Varying a nanobody against a Thermus ComEA-related protein

The nanobody studied here covers a patch of loops and helices on the competence protein ComEA-related protein from Thermus. The patch includes a short proline, tyrosine and alanine stretch, along with a valine, an asparagine and several charged side chains.

The target sequence, which may be one domain of the protein: MRVEALGKVAPLPQAQTPVSLNEASLEELMALPGIGPVLARRIVEGRPYARVEDLLKVKGIGPATLERLRPYLRP

The starting nanobody: EVQLVESGGGLVQPGRSLTLSCAASGFTTSNTNMGWYRQAPGKQRELVAAIHRDGTNYADSVKGRFTISRDNAKNSIYLQMNSLRPEDTALYYCAAWLPDSSYRTYWGQGTQVTVSS

Here is the predicted structure of the unmutated complex.
Amino acid sequence: MRVEALGKVAPLPQAQTPVSLNEASLEELMALPGIGPVLARRIVEGRPYARVEDLLKVKGIGPATLERLRPYLRP
Amino acid sequence: EVQLVESGGGLVQPGRSLTLSCAASGFTTSNTNMGWYRQAPGKQRELVAAIHRDGTNYADSVKGRFTISRDNAKNSIYLQMNSLRPEDTALYYCAAWLPDSSYRTYWGQGTQVTVSS
Repeated sequence: MRVEALGKVAPLPQAQTPVSLNEASLEELMALPGIGPVLARRIVEGRPYARVEDLLKVKGIGPATLERLRPYLRP
Repeated sequence: EVQLVESGGGLVQPGRSLTLSCAASGFTTSNTNMGWYRQAPGKQRELVAAIHRDGTNYADSVKGRFTISRDNAKNSIYLQMNSLRPEDTALYYCAAWLPDSSYRTYWGQGTQVTVSS
């Protein structure tokens, strides 16, 4: 984890530990940028996902959000 | 109690076919999202195929070679694996996502598939 000079937790996600769309807890999903409790629950309710692109089926997740999340996800 | 029991694994030559079975108990498969994962030694588990009410989905690495299917009369799902390659060698797990569960994945114990000349 990288800490910025201002003492804040770095916003840069850790790409070496991808979050599984099909296995992650609600808490793990909520750690993703832009994913709050409502979206995390919707993600769980849409399981399973064969590809990260299948997230577009989730209400509230559009192409911009998908592209932001893609490096941190696996199915 | 939810149980998933995989079978059909074995040693097979490259280019051959194998069919895996997953018998479910404690729930009915007819409206349950289910799938197959695999895990090779030293690697993370990966979803291989999924079956849900609206259809099926596959990982890019197996598309066109593997087919998932469901037989509701036997409360089971299957994975037909054609054109097997050494990189398909893995422990294969059946998985289920129950609609009213605690948001967890249910797993079987796995069946080994080894593709070797």

Residues are numbered sequentially along each chain, with no antibody scheme. All structures and outcomes come from prediction, and none has been confirmed by experiment.

At the start, binder Asn33 and Trp97 meet target Arg47 and Pro48, while binder Tyr37 and Thr105 hydrogen-bond to target Asn22. Binder Arg45 forms a salt bridge with target Glu23. Every change below is made in the binder.

Problem. How does N57Q+Y103W compare with the starting design?

Solution. The two are predicted to bind about equally. In CDR2, position 57 trades contact with target Ala50 for a hydrogen bond to target Asp54. In CDR3, the larger ring at 103 leaves target Leu26, keeps Val44 and reaches Glu45. The pose shifts without a net gain, and the starting design stays.

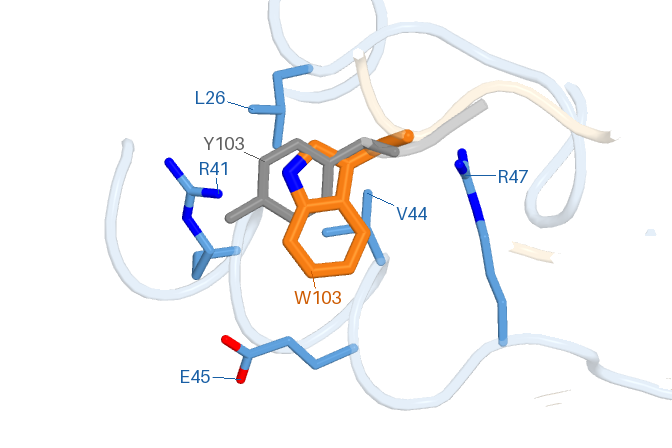
Y103W is shown near target Leu26, Val44, Glu45 and Arg47, with the old side chain gray, the new one orange and the target's residues blue. Each close-up shows one of several predicted models, with close polar atoms joined by dashes; some don't hold up in repeat predictions, and the text doesn't count them.

Problem. What does N57K+W97V do to the starting design?

Solution. The prediction is again about level. Lys57 makes a salt bridge with target Asp54, while the smaller Val97 in CDR3 keeps target Arg47 but loses Pro48. The separate effects cannot be read from this mutant, which is set aside.

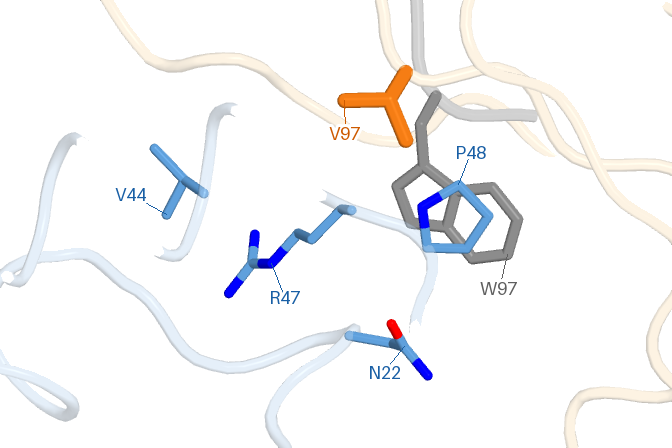
W97V is shown with target Asn22, Val44, Arg47 and Pro48.

Problem. How does the starting design respond to Y58W in CDR2?

Solution. The change is computed to be neutral and is not kept. Tyrosine only grazes target Ala50 and Arg51, and tryptophan only grazes that alanine, so the position probably lies too far out for ring size to matter.

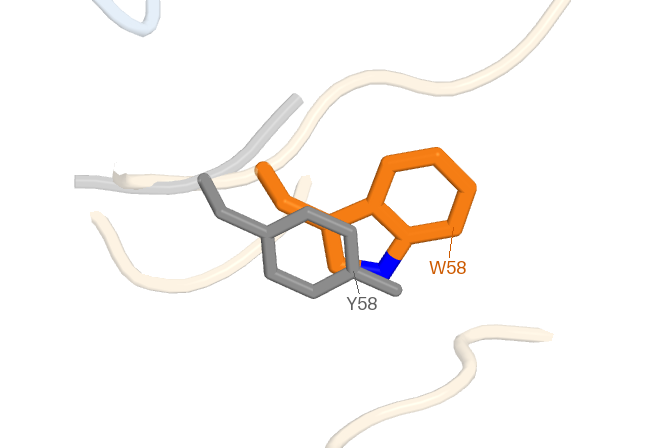
Y58W is shown with no target residue near enough to draw.

Problem. What is the effect of A50F, also in CDR2?

Solution. This mutant is predicted to bind better. The binder's alanine scarcely reaches target Pro48, whereas phenylalanine rests against target Pro48 and Ala50, small nonpolar residues that plausibly suit a ring. Binder Tyr103 also gains contact with target Arg41. The A50F mutant becomes the best design so far.

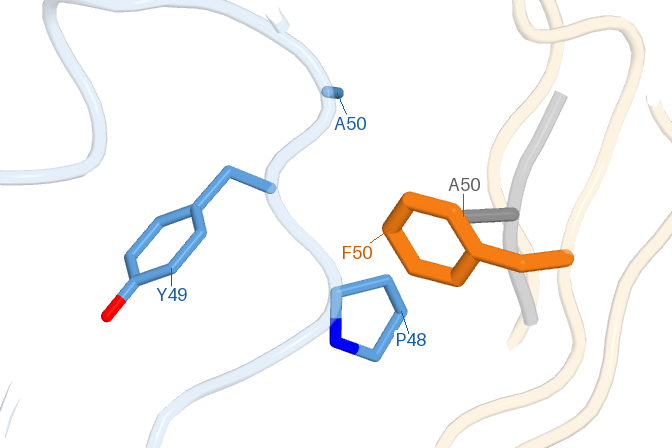
A50F is shown with target Pro48, Tyr49 and Ala50.

Problem. With Phe50 in place, what follows from W97V+P99L in CDR3?

Solution. The pair is predicted to weaken binding greatly, and the nanobody can no longer be placed reliably. Trp97 had lain against target Asn22, Arg47 and Pro48 and hydrogen-bonded to the Asn22 backbone. Pro99 had no lasting contact, but proline can shape a loop, so either change could be responsible.

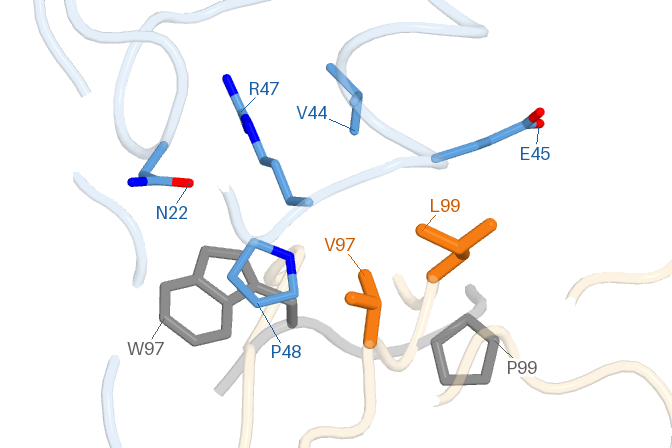
W97V+P99L is shown with target Asn22, Val44, Glu45, Arg47 and Pro48.

Problem. How does the Phe50 design fare with N33Y+Y103L?

Solution. It comes out far behind in the prediction, with no dependable pose. Asn33 in CDR1 had hydrogen-bonded to the backbone of target Arg47, and Tyr103 had covered target Leu26, Arg41 and Val44. Added bulk at 33 or the missing ring at 103 could explain the loss.

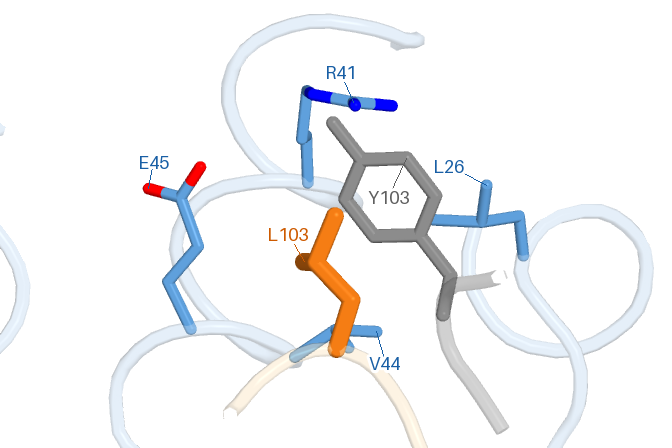
Y103L is shown with target Leu26, Arg41, Val44 and Glu45.

Problem. What does W97V alone do to the Phe50 design?

Solution. It is expected to hurt badly, and the pose becomes uncertain. Valine has neither tryptophan's broad face nor its ring NH, so it probably cannot maintain the contacts around target Asn22. In this background, a large loss occurs even without P99L.

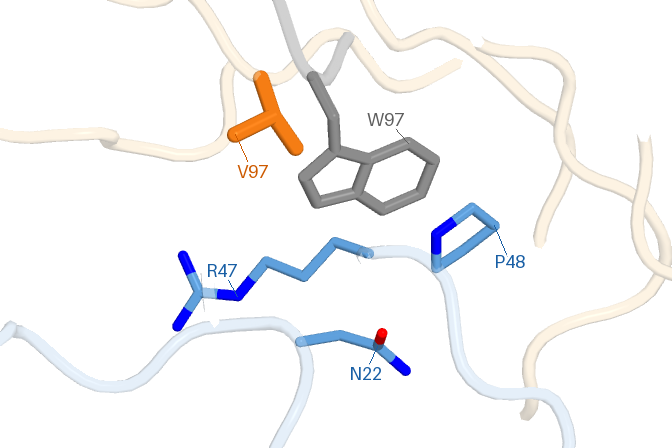
W97V is shown with target Asn22, Arg47 and Pro48.

Problem. What happens when the Phe50 design takes N57D?

Solution. The change is computed to be unfavorable. Asn57 only brushes target Ala50 here, and the mutant has no trustworthy pose, so the contacts do not explain the result. Repulsion between the new carboxylate and target Asp54 is one possibility.

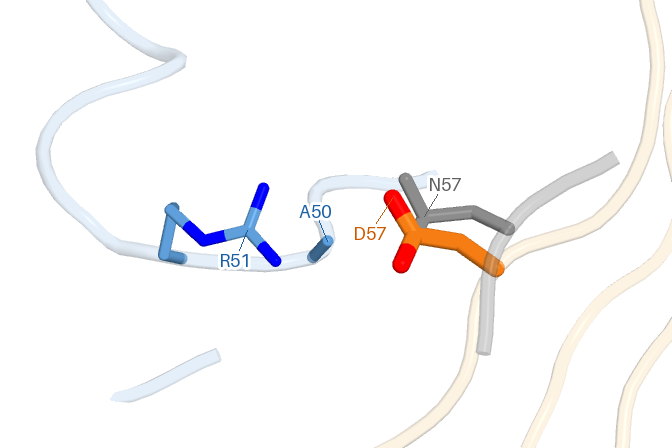
N57D is shown with target Ala50 and Arg51.

Problem. How does F50Y+T105V compare with the best design so far?

Solution. It is predicted to bind far worse, and its placement is unresolved. One change adds a hydroxyl to the ring lying on target Pro48 and Ala50. The other removes the hydroxyl from Thr105, the CDR3 residue that hydrogen-bonds to the backbone of target Asn22. Either may spoil a match in polarity.

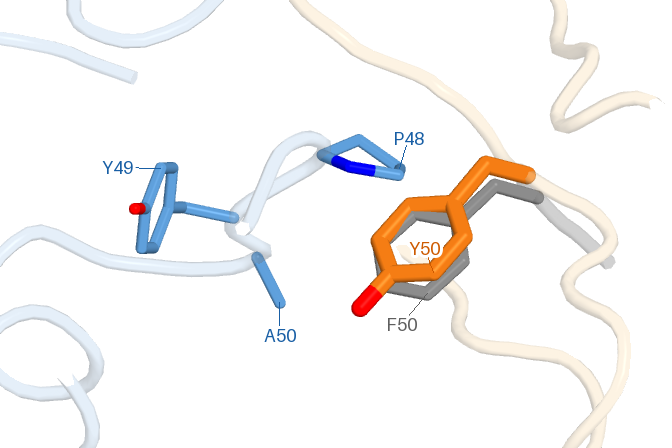
F50Y is shown with target Pro48, Tyr49 and Ala50.

Problem. What does W97A do alongside Phe50?

Solution. It is predicted to weaken binding, and no reliable complex emerges. A methyl group presumably cannot span target Asn22, Arg47 and Pro48 as tryptophan does. The loss is milder than with valine, however, so side-chain size alone does not set the order.

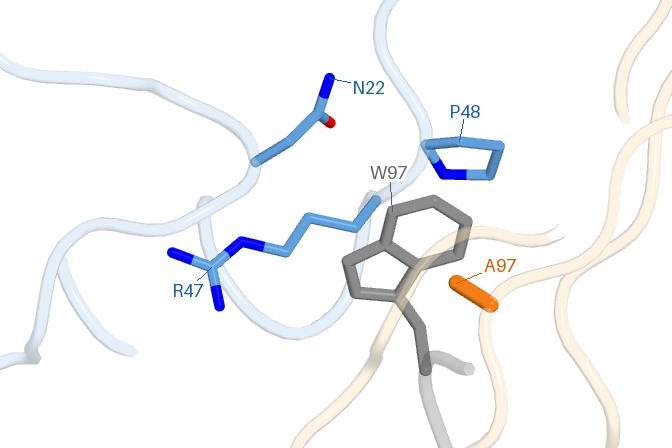
W97A is shown with target Asn22, Arg47 and Pro48.

Problem. Where does H52F+W97L rank against the Phe50 design?

Solution. It falls far behind in the prediction and lacks a settled pose. His52 in CDR2 had only skimmed target Pro48. The other replacements of Trp97 in this background make W97L the likelier cause, though it is not isolated here.

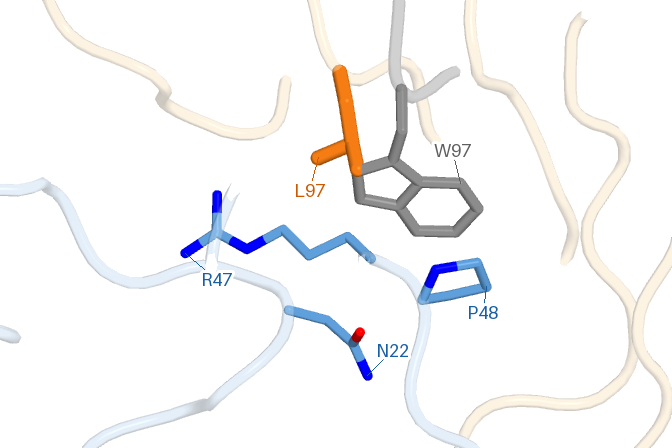
W97L is shown with target Asn22, Arg47 and Pro48.

Problem. What is the effect of T105Q on the same design?

Solution. It is expected to hurt. Glutamine can still donate a hydrogen bond, but it may be too long to meet the backbone of target Asn22 as threonine does. The mutant's pose is too uncertain to check this.

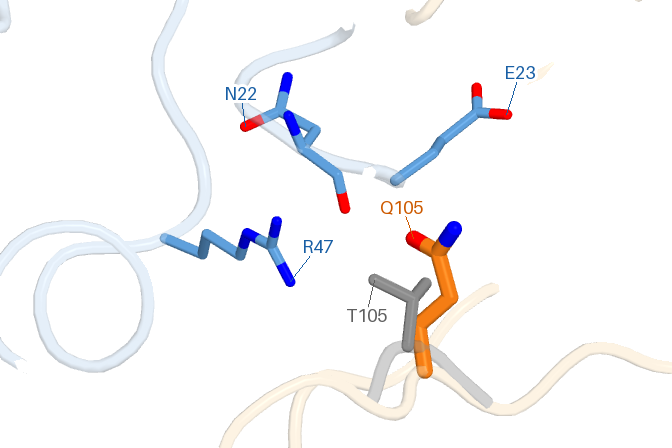
T105Q is shown with target Asn22, Glu23 and Arg47.

Problem. How does the Phe50 design respond to Y103N+T105A?

Solution. The pair is computed to be unfavorable, leaving the binding arrangement in doubt. It removes both the ring that covers target Leu26, Arg41 and Val44 and the hydroxyl beside target Asn22. The cost cannot be divided between them.

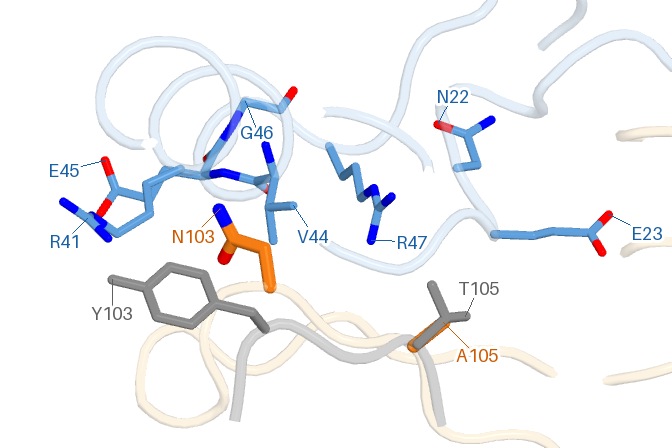
Y103N+T105A is laid onto the earlier design's pose, near target Asn22, Glu23, Arg41 and Val44.

Problem. What does F50T+T105S do to the best design so far?

Solution. This mutant is predicted to bind worse. Thr50 holds no consistent contact where phenylalanine had met target Pro48 and Ala50. Ser105 keeps a hydroxyl, but the hydrogen bond gives way to glancing contact with target Asn22 and Glu23.

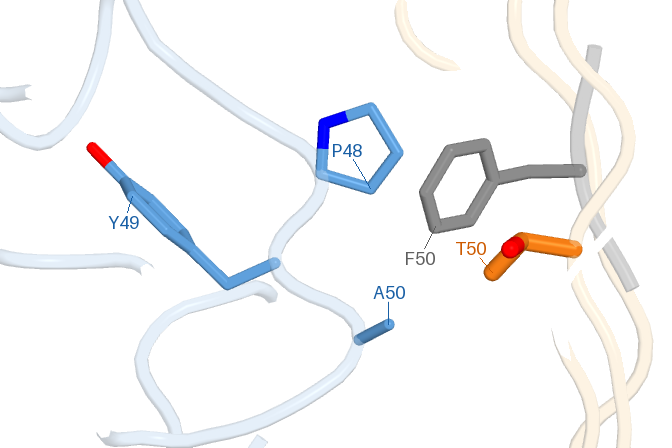
F50T is shown with target Pro48, Tyr49 and Ala50.

Problem. What does F50T do by itself?

Solution. Predicted binding is about unchanged, and the Phe50 design stays. Thr50 retains target Pro48 but loses target Ala50, while binder Leu47 picks up target Pro75. This points to T105S as the liability in the previous pair, at least alongside Thr50, perhaps because the methyl group of Thr105 helps aim its hydroxyl.

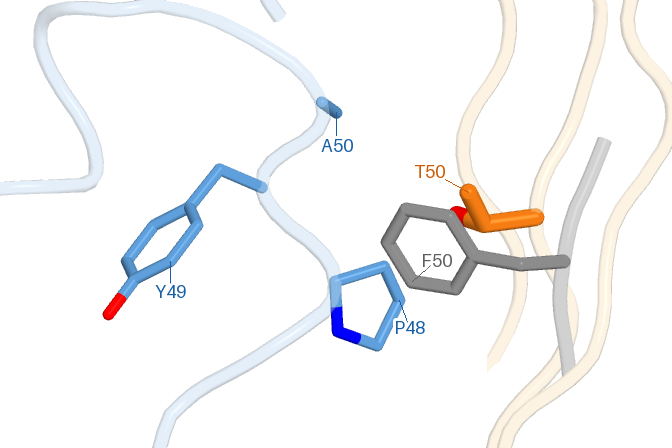
The single change F50T is shown with target Pro48, Tyr49 and Ala50.

Problem. How does F50A+W97V compare with the Phe50 design?

Solution. It comes out ahead in the prediction and becomes the best design so far. Both side chains touch less than before: binder Ala50 hardly reaches target Pro48, and Val97 keeps only target Arg47. The pose shifts, however, so that binder Leu47 settles against target Pro48 and Tyr49, and binder His52 hydrogen-bonds to the Pro48 backbone. In exchange, binder Asn33, Tyr37 and Tyr103 lose their contacts with target Pro48, Asn22 and Leu26, respectively.

Since W97V is strongly unfavorable alongside Phe50, the two positions appear to be coupled. A reasonable inference is that Val97 favors a different seating, which a ring at 50 obstructs.

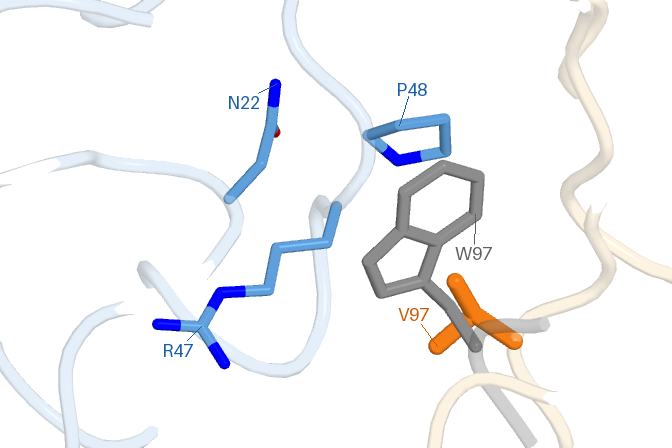
W97V is shown with target Asn22, Arg47 and Pro48.

Problem. With binder Ala50 and Val97 carried forward, what does N57R do?

Solution. It is predicted to strengthen binding and is kept. In this pose, Asn57 touches target Asp54 and hydrogen-bonds to target Lys57. Arginine lies along both, while binder Ala50 and Asp60 gain packing against target Pro48 and Arg51, respectively. The closer fit apparently outweighs the lost hydrogen bond and the like charge of target Lys57.

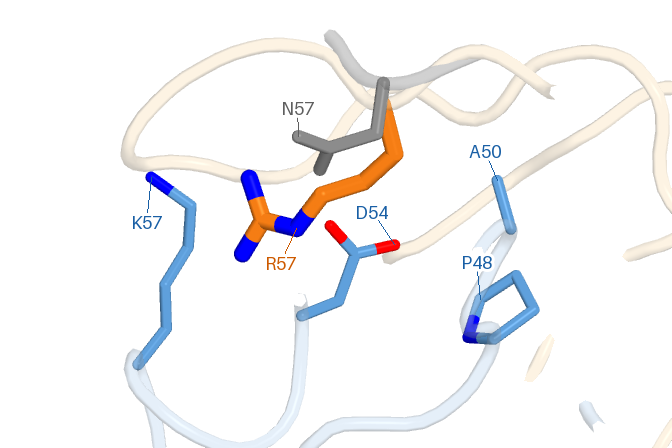
N57R is shown with target Pro48, Ala50, Asp54 and Lys57.

This last mutant is the best overall and differs from the start by N57R+W97V. It is predicted to bind far better than the starting design, although confidence in its modelled interface is only moderate.

Its sequence: EVQLVESGGGLVQPGRSLTLSCAASGFTTSNTNMGWYRQAPGKQRELVAAIHRDGTRYADSVKGRFTISRDNAKNSIYLQMNSLRPEDTALYYCAAVLPDSSYRTYWGQGTQVTVSS

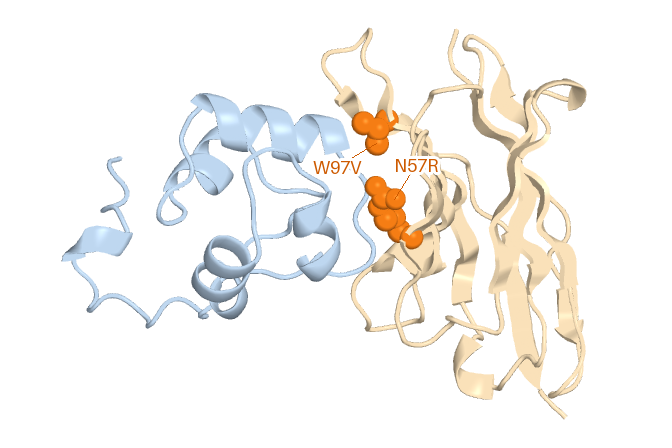
The whole final complex is shown with the target pale blue, the binder pale orange and the side chains changed by N57R+W97V as orange spheres.

The predictions favor a binder that fits closely around the target loop from Arg47 to Arg51. Binder Leu47, Ala50 and Val97 supply compact nonpolar surfaces, and binder Asn33 and His52 supply polar groups that bond to the target backbone. Around them, binder Tyr103 lays an aromatic side chain on target Val44 and Glu45, while binder Arg45 and Asp60 form salt bridges with target Glu23 and Arg51.

At binder position 57, the predictions favor arginine reaching target Asp54 and Lys57. Positive charge alone seems insufficient, since lysine with Val97 only matches the start, and aspartate is unfavorable where tested. They also favor keeping binder Thr105, and they caution against stripping the ring from 103, though that is tried only in pairs. Binder positions 50 and 97 are best chosen together: phenylalanine at 50 calls for tryptophan at 97 and should not be paired with valine, leucine or alanine there, while alanine at 50 with valine at 97 ranks highest.